# Side-chain recognition between a minibinder and Pantoea superoxide dismutase

The target was superoxide dismutase from Pantoea, with the sequence: MKFLVLLTPVAGRDPAEFRPYAVAEMQAVWNDYKAGALREIYFSPSPLIVSVIYETSARDELETLVARLPMVEADLLSVQIVEMGPMHSFEVLFAPTAA

The starting minibinder had the sequence: DEEIIDFELDDEEEMSFALKMFRFMMYFADEDGEFFGADEVVLNLRLGDLTVTLVVVDNTIYVYVYRNGELIEEYENVTLSDYLEIVEEILNQ

The two are predicted to dock like this:
């Protein structure tokens, strides 16, 4: 199963609160990448959003991996999880219109 | 103080991912200081006999390339966009 995970700073957090977790966060991300679950990472600066592509066997496995990220555990990042399926737009183009 | 991070890599795809990941973490190191909670952060990326070392100190980025422990390339004042191109060039040598 493939998931898009959006990580955003919790409102009102000072950037200095993130610094003690930065090295541990990099190590956790690397470990999850090496394990094959974390696949891609993207960054949007305005507004600040970290977009992560995960591939896991089940949603609860994904939730476990995301919840143990140091900055998520420390309540410094908010999490949104979007399960991704195949794009069905081509099927709509060739399907009969329902009456 | 100083934080040293060592990653052992299996291939060039892992090198690319590690560099993207490091670029993200550098975004949080704003103009006021060190996002990583240290005065200096050192990231060692080891792929076989090649080591790429990234050093961030005082908002300055340095890139060092070693072959079998011998320094073969050195780059100073590297932007995050430029260092990805530099690493690709090194890996294609």
């Amino acid at each position: 199963m493939k998931f898009l995970v959006l990580l955003t700073p919790v409102a009102g957090r000072d950037p200095a609160e993130f610094r003690p977790y930065a090295v541990a966060e990099m190590q956790a991300v690397w470990n999850d990448y090496k394990a094959g679950a974390l696949r891609e990472i993207y960054f949007s600066p305005s507004p600040l959003i970290v977009s992560v592509i995960y591939e896991t066997s089940a949603r609860d496995e994904l939730e476990t991996l995301v919840a143990r990220l140091p900055m998520v555990e420390a309540d410094l990042l908010s999490v949104q999880i979007v399960e991704m399926g195949p794009m069905h737009s081509f099927e709509v183009l060739f399907a009969p219109t329902a009456a | 103080d100083e934080e040293i991070i060592d990653f052992e890599l299996d291939d060039e795809e892992e090198m690319s991912f590690a560099l993207k990941m490091f670029r993200f973490m550098m975004y949080f190191a704003d103009e006021d200081g060190e996002f990583f909670g240290a005065d200096e952060v050192v990231l060692n990326l080891r792929l076989g006999d090649l080591t790429v070392t990234l050093v961030v100190v005082d908002n300055t980025i340095y890139v060092y390339v070693y072959r079998n422990g011998e320094l073969i390339e050195e780059y100073e004042n590297v932007t995050l966009s430029d260092y990805l191109e530099i690493v690709e060039e090194i890996l294609n040598q």

All structures and binding changes described here were predicted by computation rather than measured.

## 1. F28Y and F35Y

The candidate carrying F28Y and F35Y was predicted to perform like the starting design, which remained the current lead. Each substitution added a ring hydroxyl. In the binder's helix, residue 28 kept target L48 but left target F43, while loop residue 35 let go of target A22. New packing elsewhere, including binder L43 against target M26, may have compensated.

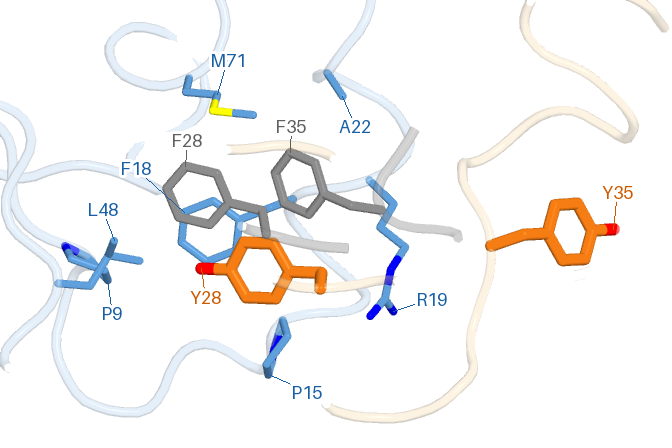
F28Y and F35Y, with old side chains gray, new ones orange, and target residues including A22 and L48 blue. These views use one predicted model apiece and draw its polar contacts as dashes; only those that persist from model to model count as bonds in the text.

## 2. F17M and M25W

Introducing F17M and M25W decreased the predicted affinity. Binder F17 had spanned target V29, W30, Y33, L38 and I41, whereas methionine reached only W30 and Y33. Tryptophan at binder position 25 retained target A22 and M26 and hydrogen-bonded to the A22 backbone, although binder M21 lost M26. Reduced hydrophobic coverage probably outweighed the new bond.

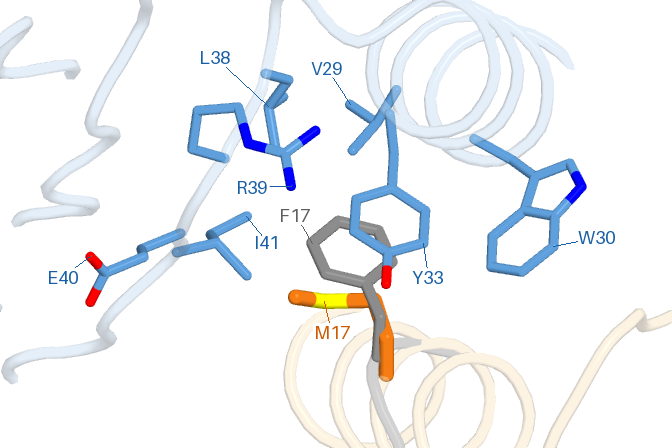
F17M beside target V29, W30, Y33, L38 and I41.

## 3. F7H and D10N

With F7H and D10N, modelled binding worsened. Histidine on the binder's first strand still lay against target W30 and added a hydrogen bond to it, but neutral asparagine gave up the salt bridge from binder D10 to target K34. Binder M21 also lost W30. The more polar ring, the missing charge or both could have been responsible.

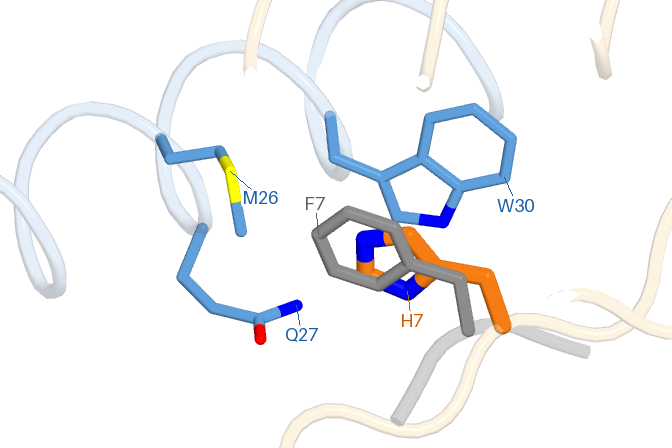
F7H beside target M26, Q27 and W30.

## 4. E14I and F35I

After E14I and F35I, the binder was expected to hold the target far more loosely than the current lead did. Binder E14 had rested against target W30, Y33 and K34, pairing its charge with the lysine, and binder F35 had touched target A22. The candidate could not be placed reliably on the target, so the lost carboxylate was only a possible cause.

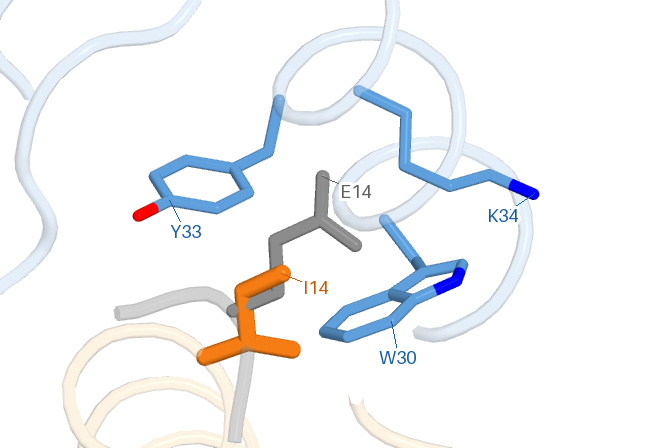
E14I with target W30, Y33 and K34.

## 5. F24I

Computationally, the binder carrying F24I bound more favorably, and it became the current lead. Isoleucine met the same target strand residues as phenylalanine, I41 and F43. Nearby, binder F17 gained target E40, binder K20 gained target I41, and the backbone of binder A29 hydrogen-bonded to target R19, although binder I5 lost target M26. The smaller hydrophobic side chain perhaps let the helix settle more closely.

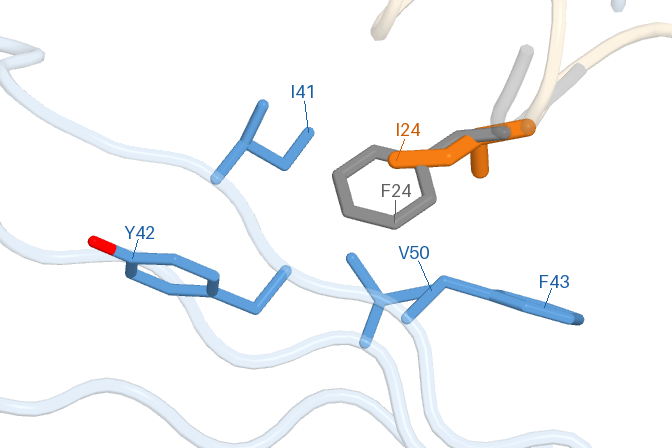
F24I beside target I41, Y42, F43 and V50.

## 6. Y27D and E34A

The prediction for Y27D and E34A was essentially unaltered binding, and neither was kept. Aspartate at binder position 27 touched target F43 but lacked tyrosine's contact with target L48. Alanine at position 34 preserved the hydrogen bond to target R19, understandably, since that bond came from the binder's backbone.

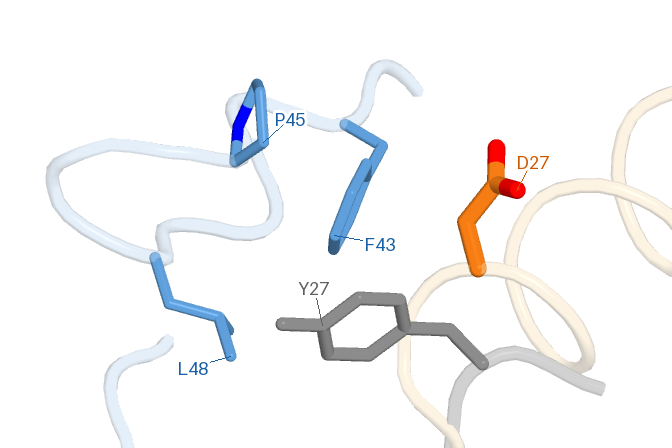
Y27D beside target F43, P45 and L48.

## 7. F17V and M21V

The candidate with F17V and M21V was predicted to underperform the current lead. Binder residue 17 withdrew from target V29, L38, E40 and I41, and residue 21 from target W30. Valine is short and branches close to the backbone, so both its limited reach and its poor fit to helices may have mattered.

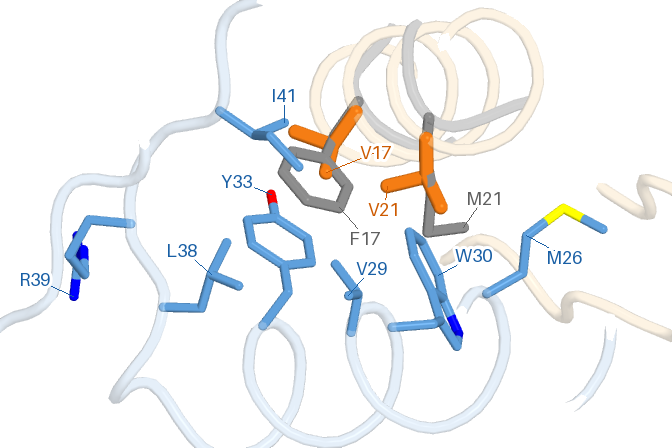
F17V and M21V beside target M26, V29, W30 and Y33.

## 8. D10Q and K20Y

Introducing D10Q and K20Y left the computed affinity about the same, and the current lead stood. Glutamine only grazed target K34, where binder D10 had formed a salt bridge, and tyrosine found no lasting partner where binder K20 had touched target I41. Neither interaction appeared essential in this setting.

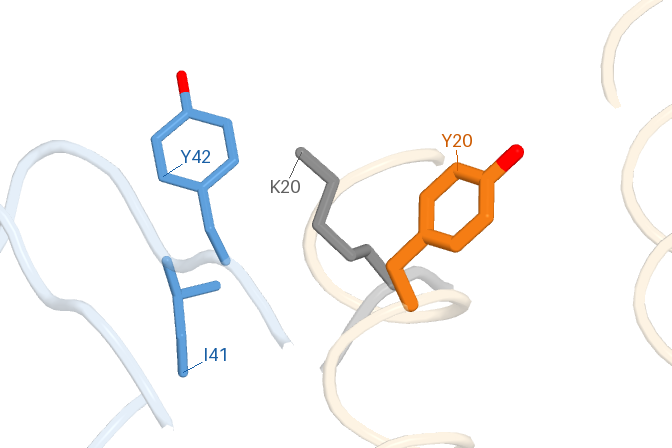
K20Y beside target I41 and Y42.

## 9. E8D and F17Y

With E8D and F17Y, predicted binding became far worse. Binder E8 had merely brushed target W30 and K34, while binder F17 had occupied the largely nonpolar patch around target V29, L38 and I41. Burying a hydroxyl there might have been costly, but no dependable arrangement of the complex emerged, and a contribution from E8D could not be excluded.

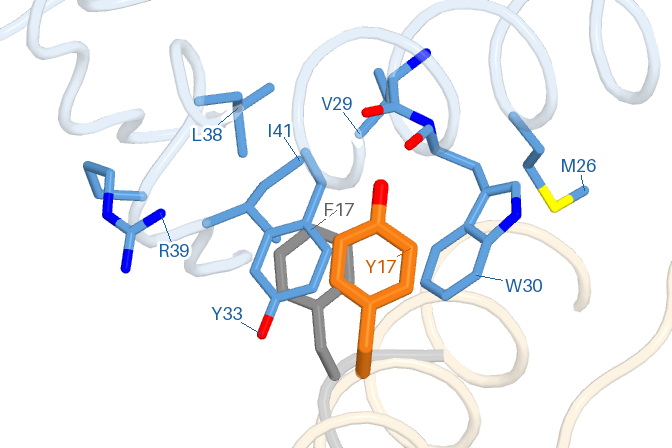
F17Y with target V29, W30, Y33, L38 and I41.

## 10. M25F and A29L

After M25F and A29L, the binder was expected to grip more tightly, and both substitutions entered the current lead. Phenylalanine kept target E25 and M26 and exchanged A22 for V29. Leucine retained the backbone hydrogen bond to target R19 while adding packing against target F18, R19 and A22. Together they appeared to extend the helix's hydrophobic face, though their separate contributions were unresolved.

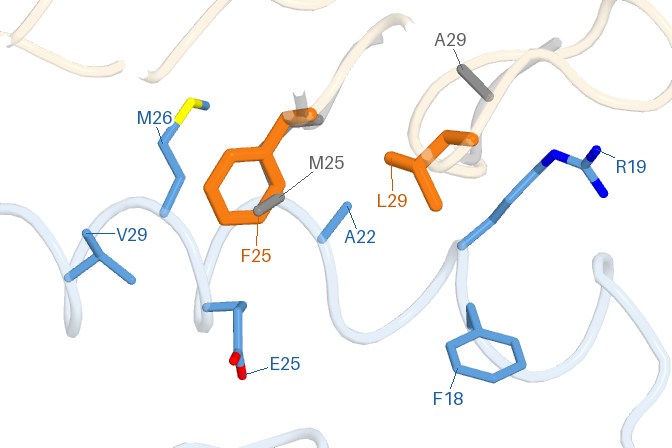
M25F and A29L beside target F18, R19, A22, M26 and V29.

## 11. L9M and K20A

The prediction for L9M and K20A was impaired binding. Methionine lay against target W30, as leucine had. In the current lead, binder K20 hydrogen-bonded to the backbone of target I41 and leaned on target Y42, and alanine could do neither. These losses, with reduced packing on target F18 and V29, plausibly outweighed a new salt bridge from binder D30 to target R19.

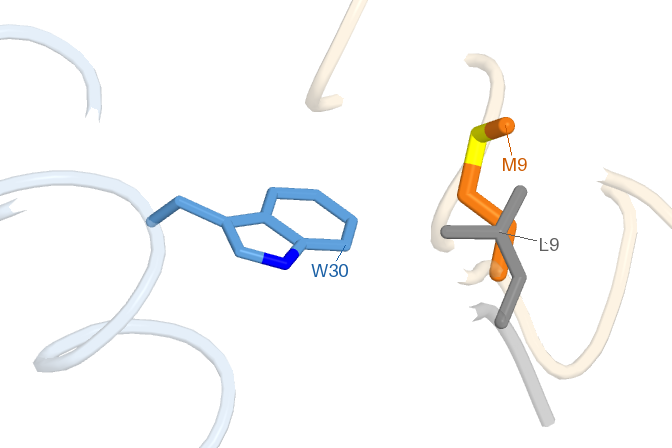
L9M beside target W30.

## 12. F17T and L29V

The candidate bearing F17T and L29V fell far below the current lead in predicted binding. Threonine touched and hydrogen-bonded to target Y33 but abandoned the rest of phenylalanine's patch. Valine scarcely reached target F18, R19 and A22, and the backbone hydrogen bond to R19 disappeared. Shortening both side chains probably loosened the helix at widely separated points.

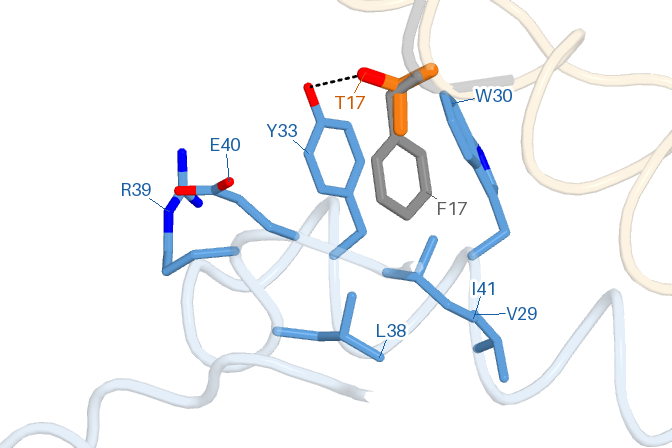
F17T beside target V29, W30, Y33 and I41.

## 13. E14D and Y27E

Introducing E14D and Y27E increased the predicted affinity, and this candidate became the current lead. Aspartate preserved the salt bridge to target K34 while gaining a hydrogen bond to target Y33 and contact with target W30. Glutamate at binder position 27 touched target F43, as tyrosine had. The contacts suggested that the shorter acid at position 14 was better placed, although it was never tested alone.

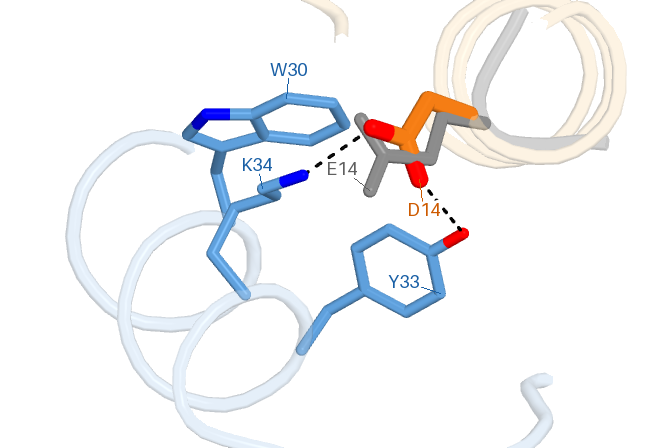
E14D beside target W30, Y33 and K34.

## 14. E34K and G37D

With E34K and G37D, modelled binding improved, and both were carried forward. Binder K34 kept the backbone hydrogen bond to target R19 despite bringing a positive charge near it. Binder D37 packed against that arginine in place of glycine's backbone hydrogen bond, and the backbone of binder F35 gained a bond to it. Binder I5 and F22 also picked up target M26. These gains may have offset the charge repulsion.

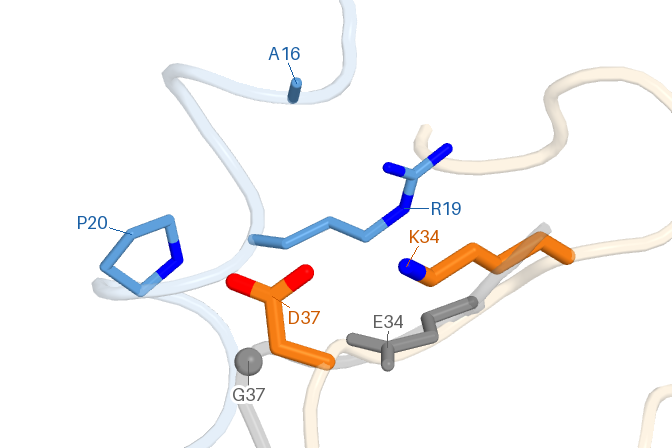
E34K and G37D beside target A16, R19 and P20.

## 15. F7I and A18L

After F7I and A18L, the binder was expected to hold on more loosely than the current lead. Both positions still met target W30, but binder I5 lost target M26 and binder D14 lost its packing against target Y33. Removing a flat ring and adding bulk beside the same tryptophan may have disturbed the surrounding fit.

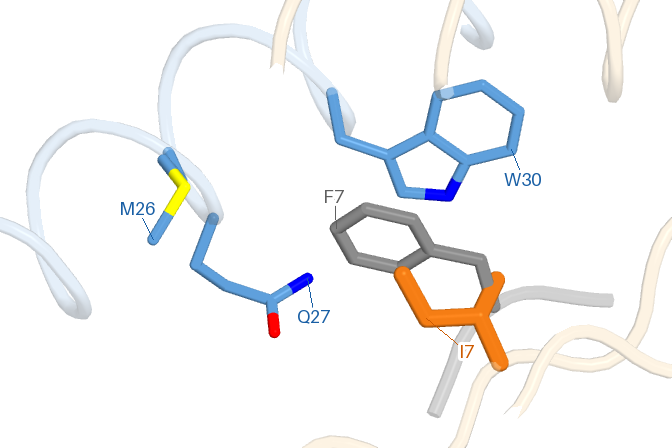
F7I beside target M26, Q27 and W30.

## 16. D37N

Computationally, the binder carrying D37N bound comparably to the current lead, which was retained. Asparagine rested against target R19 just as aspartate had. Because the two are similar in shape, this single substitution suggested that a negative charge at binder position 37 contributed little.

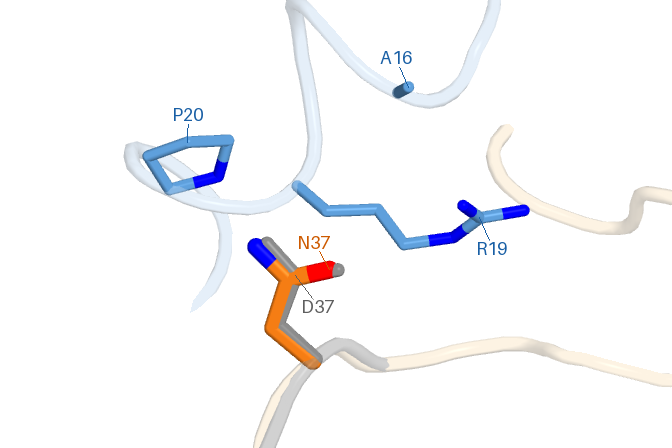
D37N beside target A16, R19 and P20.

## 17. F7L and D30P

The prediction for F7L and D30P was weaker binding. Leucine maintained contact with target W30, and proline replaced a loop aspartate that had hardly engaged the target. However, neighboring binder L29 lost both its packing and its backbone hydrogen bond with target R19. Proline's restricted backbone may have distorted the end of the helix, though losing the ring at position 7 could also have contributed.

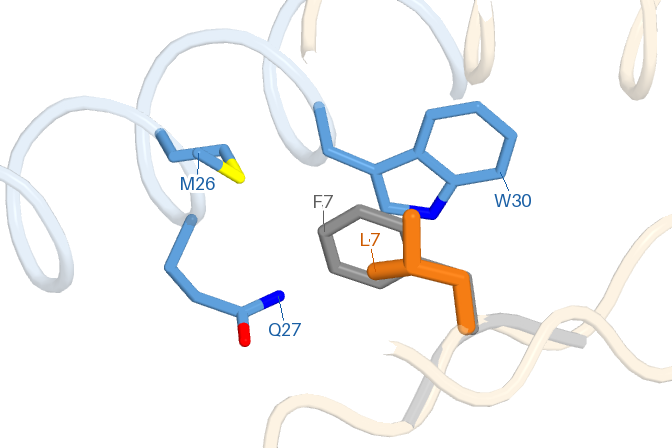
F7L beside target M26, Q27 and W30.

## 18. F17M and F28I

The candidate with F17M and F28I was predicted to underperform the current lead. Methionine again reached only target W30 and Y33. Binder F28 had contacted target P9, F18, F43, L48, V50 and L77, of which isoleucine kept just F43 and V50. Both hydrophobic patches were probably left underfilled.

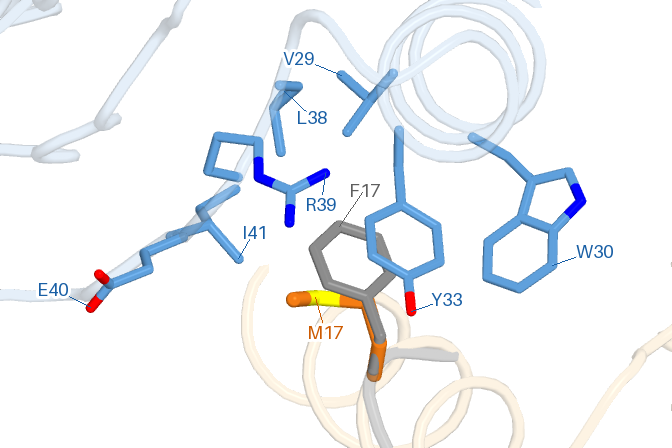
F17M beside target W30, Y33, L38 and I41.

## The resulting design and the target's preferences

The best design was candidate 14, which combined E14D, F24I, M25F, Y27E, A29L, E34K and G37D and was predicted to bind far better than the starting design.

Its sequence was: DEEIIDFELDDEEDMSFALKMFRIFMEFLDEDGKFFDADEVVLNLRLGDLTVTLVVVDNTIYVYVYRNGELIEEYENVTLSDYLEIVEEILNQ

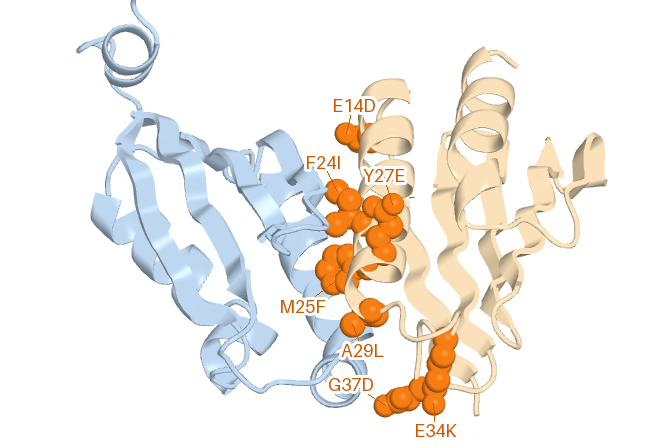
The final complex, with the target pale blue, the binder pale orange, and side chains that differ from the start as orange spheres.

The predictions favored a hydrophobic helical face with side chains sized to each site. Phenylalanine suited binder position 17, against target V29, W30, Y33, L38 and I41. Every candidate with methionine, valine, threonine or tyrosine there fared worse, although each carried a second substitution. A large ring also suited position 28, near target F43 and L48, whereas isoleucine was preferred to phenylalanine at position 24. Binder M21, F25 and L29 completed the face along the target's helical residues from F18 to V29.

Around this core, the favored designs kept binder F7 against target W30, an aspartate at position 14 beside target Y33 and K34, and a lysine at position 20 reaching the backbone of target I41. Target R19 was held largely through the binder's backbone at positions 29, 34 and 35, with a salt bridge from binder E31. Binder positions 10, 27, 34 and 37 appeared more tolerant of changes in charge.

The predictions argued against shrinking the side chains at binder positions 17, 21, 28 and 29, placing a hydroxyl at 17, replacing the phenylalanine at 7 or the acid at 14, and introducing proline at 30. All of these cautions came from paired substitutions. In several candidates, a new hydrogen bond failed to rescue predicted binding when hydrophobic packing was lost alongside it.